# Side-chain swaps in a minibinder against a nucleotide adenylyltransferase

The target was a probable nicotinate-nucleotide adenylyltransferase from Cyanobacteriota.

Target sequence: MQIALFGTSADPPTAGHQKILKWLSESYDWVAVWAADNPFKSQQTPLSHRAAMLQLLITDINTTRQNITLEQELSSWRTLETVEKAKLRWGDDADYTLIIGSDLLHQLPRWYHIEDLLQKVQLLVIPRPGYVIDDFSLEGVRQLGGKIAIASLTGLDVSSTAFREQKDPDTLTPHVVAYIHQQHLYV

Starting binder: SQRERDYEEYDRLHDELMAMIEAVRKRYGIPEGALSPSDYLHRGLHPDERARAKLARMAELVPFMDF

Co-folded model of the target and the binder:
């Protein structure tokens, strides 16, 4: 069983997140997603709102597979703990893939217990504009004992930062837009 | 090794900080799971200076990762 593990700030979740989740849903047997509780972001929308918006995004994904779930209990400041929780839920026999953005690739050697983590998961990198994926960084992961691949994802590139700066509702999905208005977020 | 010492320090600080947050949750009668650590640190219950110092030290030891 192939399980994708996807932690994201989702502040707010966007059409870009929807595209990623649709692609993952078609590529993996199960997609476990959670709103990340980042302690270093002082201006972050409250976690309960971000989780609610992420659930709305998931509900709106029209896929026959129905294999995407919000798994908020997986969230941890220690990524190895997240993977251990996933193994308790789906078993040690499943294959786990941790989804990261290309913006995180150069920081990866400093991650919490990275060598132990790489023994438990494969990595899949989602390309992001402005963050080059270089062969040196990929080989660095392999020298740490990891397996890493690059997602063949194409299409529109929309980010939470672009929404927060421009307030363009076309970067979001309709039910997330409605939630934002109802809750008076991002004003 | 220095890496092992850094992870041990990070884990000790993490556990101490989570215990401080749990104590506040119980004191104010907040339901289990309803007090986000980041919300405690940055929003509602005005965490003490020791909580902020622990977080600052953790940031020096290990980067946080999110998409």

All structures and binding effects here were model predictions, and experiments might show something different.

## 1. D to E at position 39

Against the starting design, D to E at position 39 was predicted to give a better binder. In the binder's second helix, D39 had only grazed target P46 and L47. Glutamate rested against P46 and hydrogen-bonded to the L47 backbone, so its extra methylene probably supplied the missing reach. This candidate became the current lead.

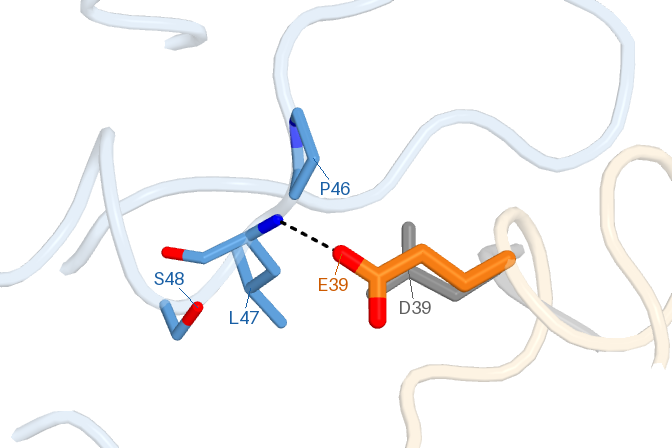
D to E at binder position 39 beside target P46, L47 and S48, with the old side chain gray, the new one orange and target residues blue. Only one of the repeated predictions is pictured each time, with dashes for its possible hydrogen bonds; the text counts only contacts that most of the models share.

## 2. M to F at position 18

Introducing M to F at position 18 raised the predicted affinity. Both side chains reached from the first helix to target W77, but a rigid aromatic ring may have suited the indole better than flexible methionine did. Binder H14 also gained contact with W77, while binder L55 lost it. The swap was carried forward alongside E39.

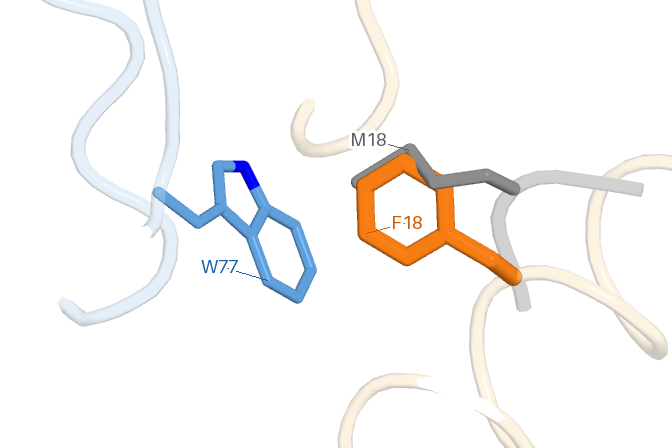
M to F at binder position 18, beside target W77.

## 3. P to E at position 63

Binding was modelled for P to E at position 63, which neither helped nor hurt. In the binder's terminal loop, proline had touched target Q107, R110 and W111. Glutamate traded W111 for target L104 and added a salt bridge and backbone hydrogen bond to R110. Those gains may have been offset by losing proline's rigidity. The current lead kept P63.

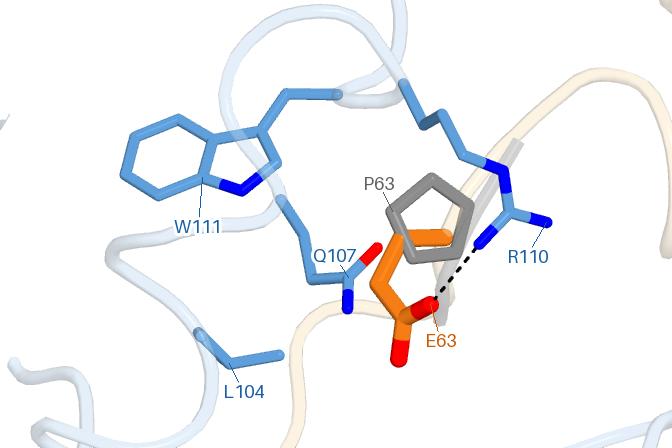
P to E at binder position 63, among target L104, Q107, R110 and W111.

## 4. E to Q at position 4

The candidate with E to Q at position 4 was expected to bind on par with the current lead. Neither side chain made lasting contact with the target from this early turn of the first helix, which probably explained why the charge mattered little. The swap was not kept.

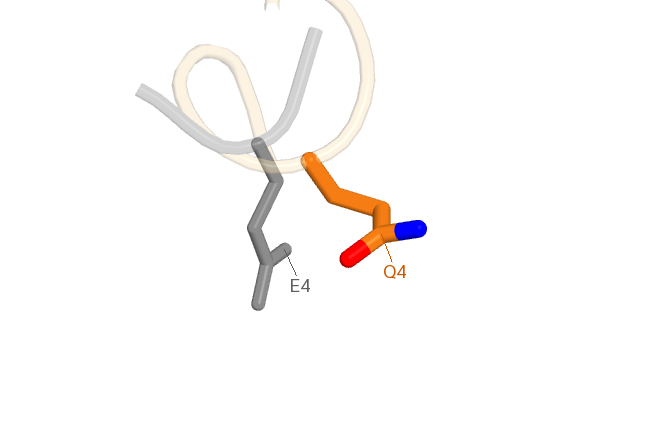
E to Q at binder position 4, with no target residue near enough to draw.

## 5. Y to Q at position 10

With Y to Q at position 10, the binder was predicted to grip more loosely than the current lead. Y10, in the first helix, had lain against target R78 and Y112. Glutamine still touched Y112 and hydrogen-bonded to R78, but binder H14 lost its hydrogen bond to R78 and its contact with target W77. The broad ring seemed to support this patch better, and Y10 stayed.

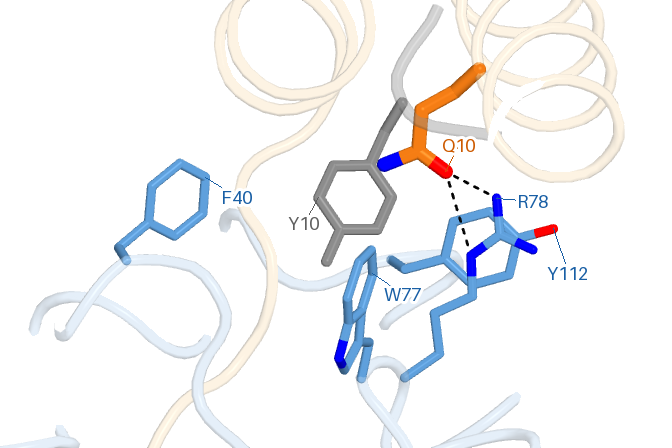
Y to Q at binder position 10, near target F40, W77, R78 and Y112.

## 6. S to Y at position 38

Against the current lead, S to Y at position 38 was predicted to leave a far poorer binder. From the second helix, serine had hydrogen-bonded to both the side chain and backbone of target D37. Of its bonds to D37, only the one from the binder's backbone survived the swap. Tyrosine reached target K41 and Q44, but apparently could not replace the close polar fit of a small hydroxyl. S38 was retained.

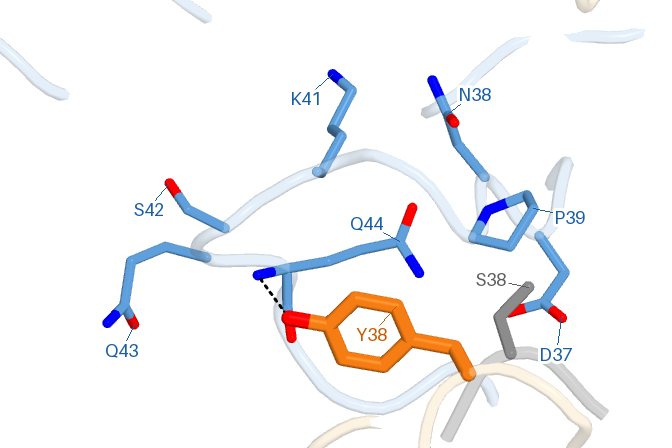
S to Y at binder position 38, with target residues including D37, P39, K41 and Q44.

## 7. D to S at position 11

Swapping D to S at position 11 lowered the computed affinity. D11, in the first helix, had formed a salt bridge with target R78 while touching and hydrogen-bonding to target Y112. Serine, shorter and uncharged, hardly reached either, which likely accounted for the loss. The candidate was dropped.

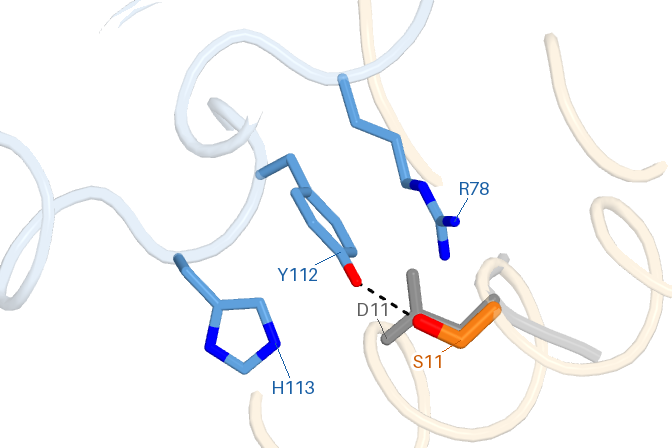
D to S at binder position 11, near target R78, Y112 and H113.

## 8. M to V at position 58

When modelled, M to V at position 58 hurt binding badly. Methionine had stretched from the third helix to target F40 and W77, whereas valine only brushed F40. Binder Y7 also lost hydrogen bonds to the backbone of target W111 and I114. Hydrophobicity alone seemed insufficient without the length to reach both rings, and M58 remained.

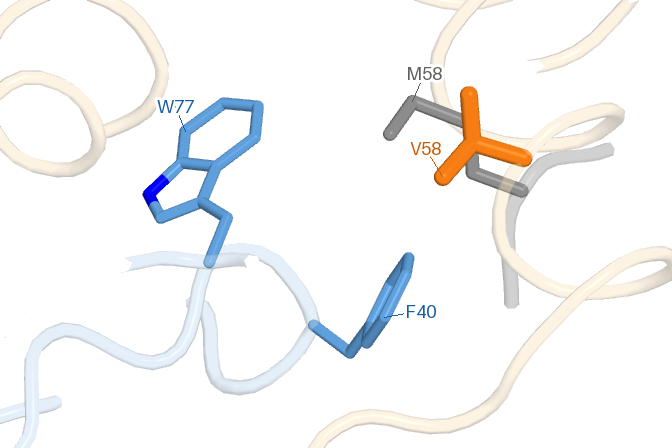
M to V at binder position 58, beside target F40 and W77.

## 9. D to E at position 11

The candidate with D to E at position 11 was expected to bind more weakly than the current lead. Glutamate preserved the salt bridge to target R78 and the hydrogen bond to target Y112, but no longer nestled against that ring. Binder H14 also lost its hydrogen bond to R78. Length therefore appeared to matter as well as charge, and D11 stayed.

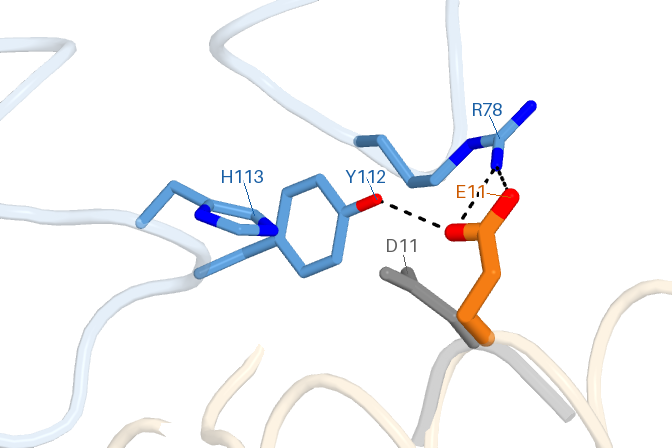
D to E at binder position 11, near target R78, Y112 and H113.

## 10. G to Y at position 44

Once G to Y at position 44 was made, the binder was predicted to grip more tightly than the current lead. Neither residue held a lasting target contact, so direct contacts did not explain the gain. Replacing flexible glycine may have steadied the second helix, where binder H42 gained a hydrogen bond to the backbone of target K41. This candidate became the current lead, carrying F18, E39 and Y44.

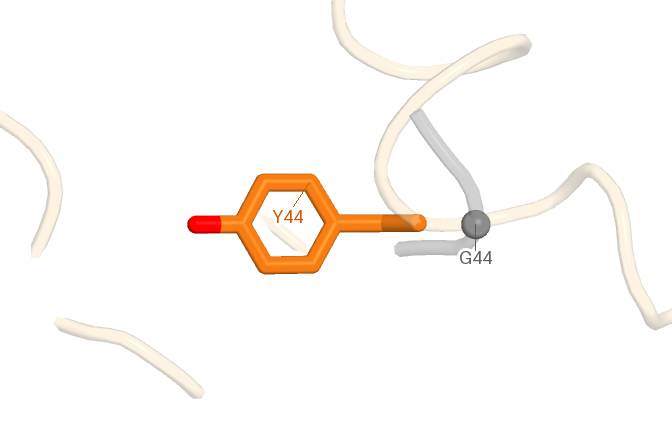
G to Y at binder position 44, with no target residue near enough to draw.

## 11. F to L at position 64

Compared with the current lead, F to L at position 64 gave a poorer predicted binder. In the terminal loop, F64 had fitted against target W77 and the target loop from A36 to F40. Leucine kept much of this but lost A36 and D37, suggesting that the larger ring filled the site more completely. The swap was discarded.

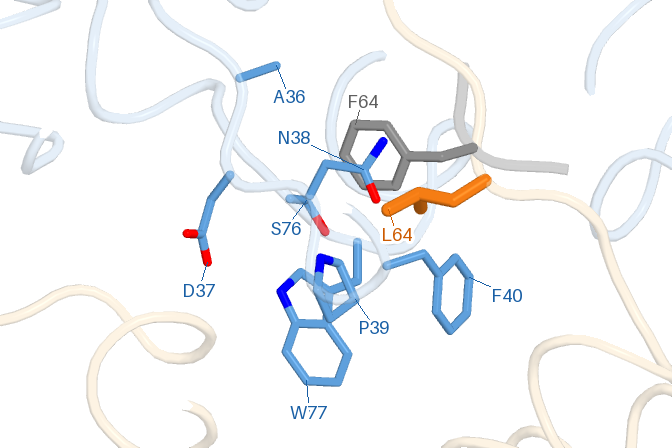
F to L at binder position 64, with target A36 through F40, S76 and W77.

## 12. D to V at position 11

Introducing D to V at position 11 sharply lowered the predicted affinity. Valine still touched target Y112 but could neither hydrogen-bond to it nor pair with target R78. The contacts did not explain why this cost more than serine had, although valine's branched shape is generally unfavorable in a helix. The current lead was unchanged.

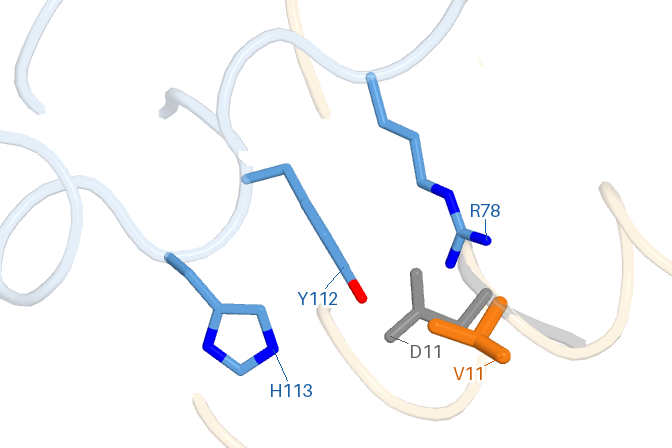
D to V at binder position 11, near target R78, Y112 and H113.

## 13. L to D at position 61

Binding was computed for L to D at position 61, and it suffered greatly. Leucine, in the third helix, had only skimmed target R110, and aspartate found no stable partner. Yet the binder shifted on the target, losing interactions with target D37, W77 and W111. Leucine may have supported the binder's own fold in a way that a short, charged residue could not. L61 was kept.

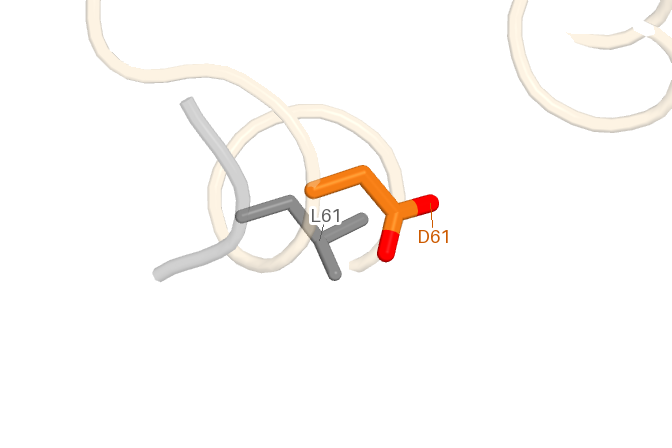
L to D at binder position 61, with no target residue near enough to draw.

## 14. F to Q at position 67

Weaker binding than the current lead's was expected from F to Q at position 67. The binder's terminal phenylalanine had occupied a largely hydrophobic site including target F6, I20 and I126. Glutamine left those residues, touching target I100 and L104 and hydrogen-bonding to the backbone of target I99 and G101. The new bonds apparently did not repay the lost nonpolar contact, and F67 stayed.

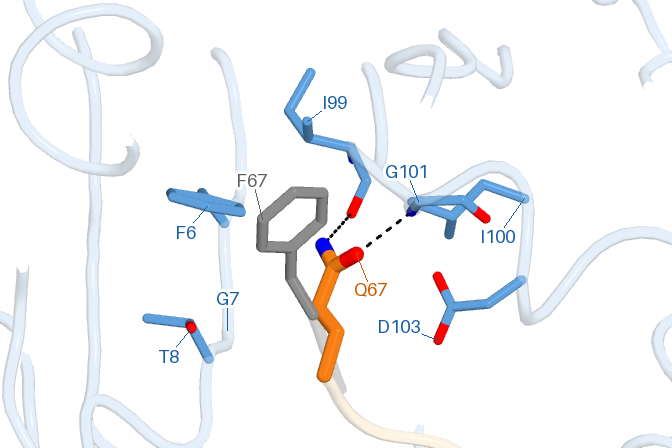
F to Q at binder position 67, with target residues including F6, T8, I99, I100 and G101.

## 15. L to V at position 55

After L to V at position 55, the modelled grip was about as tight as the current lead's. Leucine, in the third helix, had touched target P39 and F40. Valine kept only F40, but binder L41 picked up contact with P39, perhaps compensating. The swap was not carried forward.

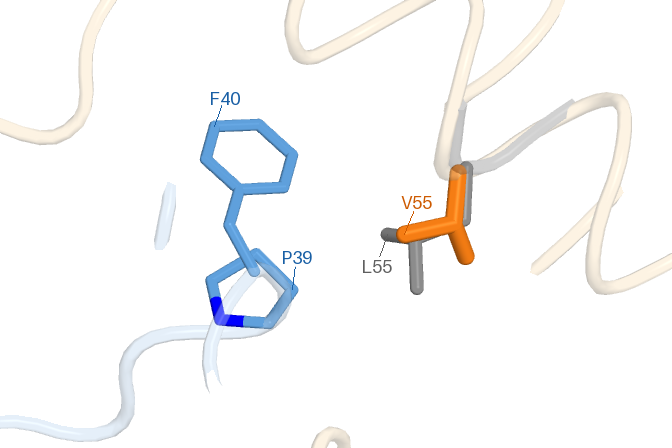
L to V at binder position 55, beside target P39 and F40.

## 16. D to W at position 11

Against the current lead, D to W at position 11 was predicted to make a much poorer binder. Tryptophan lay against target R78 and Y112 and still hydrogen-bonded to Y112, but the salt bridge was gone. Its bulk may also have disturbed its neighbors: binder Y10 lost contact with R78, and binder Y7 lost bonds to the backbone of target H113 and I114. D11 was retained.

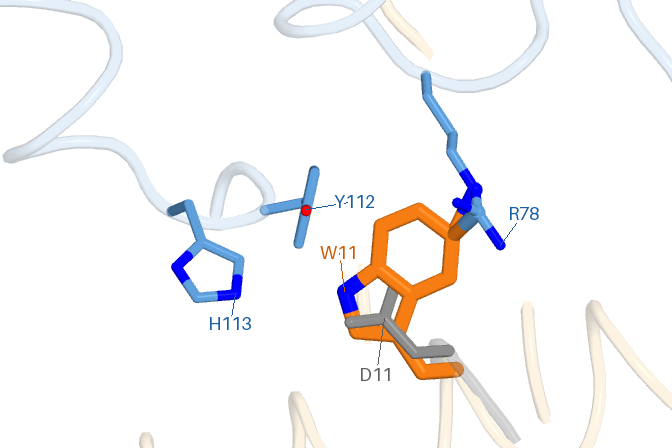
D to W at binder position 11, near target R78, Y112 and H113.

## 17. R to M at position 43

Swapping R to M at position 43 reduced the predicted affinity. Arginine, in the second helix, had made only glancing contact with target P46, and methionine made none that lasted. The cost may have been indirect, since binder S38 lost hydrogen bonds to target D37 and W77, and binder H42 lost its bond to target K41. The current lead kept R43.

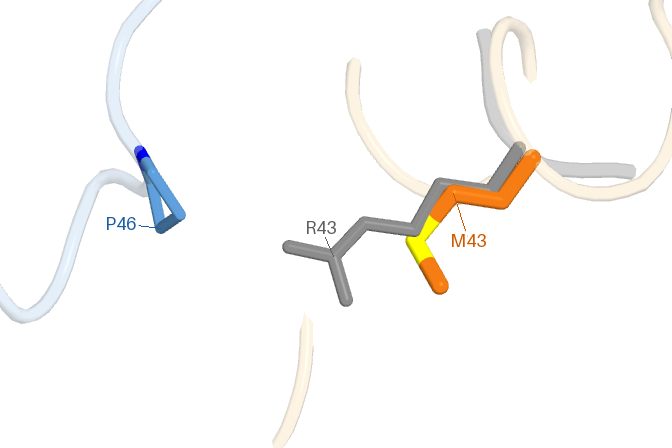
R to M at binder position 43, near target P46.

## What the target wanted from a binder

The best design overall was candidate 10, which combined D to E at position 39, M to F at position 18 and G to Y at position 44. It was predicted to bind far better than the start, with a confidently modelled interface.

Final binder: SQRERDYEEYDRLHDELFAMIEAVRKRYGIPEGALSPSEYLHRYLHPDERARAKLARMAELVPFMDF

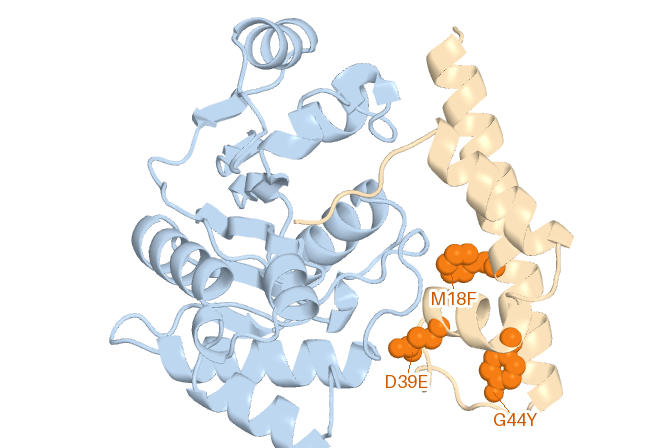
The whole final complex, with the target pale blue, the binder pale orange and side chains that differ from the start as orange spheres.

The predictions favored large nonpolar side chains around target W77 and F40: phenylalanine at binder positions 18 and 64, and a long methionine at 58. They also preferred aromatic rings to glutamine at binder position 10, against target R78 and Y112, and at position 67, in the hydrophobic site.

Favored polar contacts depended on size. The binder did best with aspartate at 11 for target R78 and Y112, a small serine at 38 for target D37, and glutamate at 39 to reach the backbone of target L47. Binder Y44, L61 and R43 were preferred despite little direct contact, while the swaps tried at 4, 55 and 63 made little difference.

The predictions argued against shrinking the side chains at binder positions 58 and 64, placing a bulky ring at 38, putting an acid at 61, or changing the length or charge of binder D11.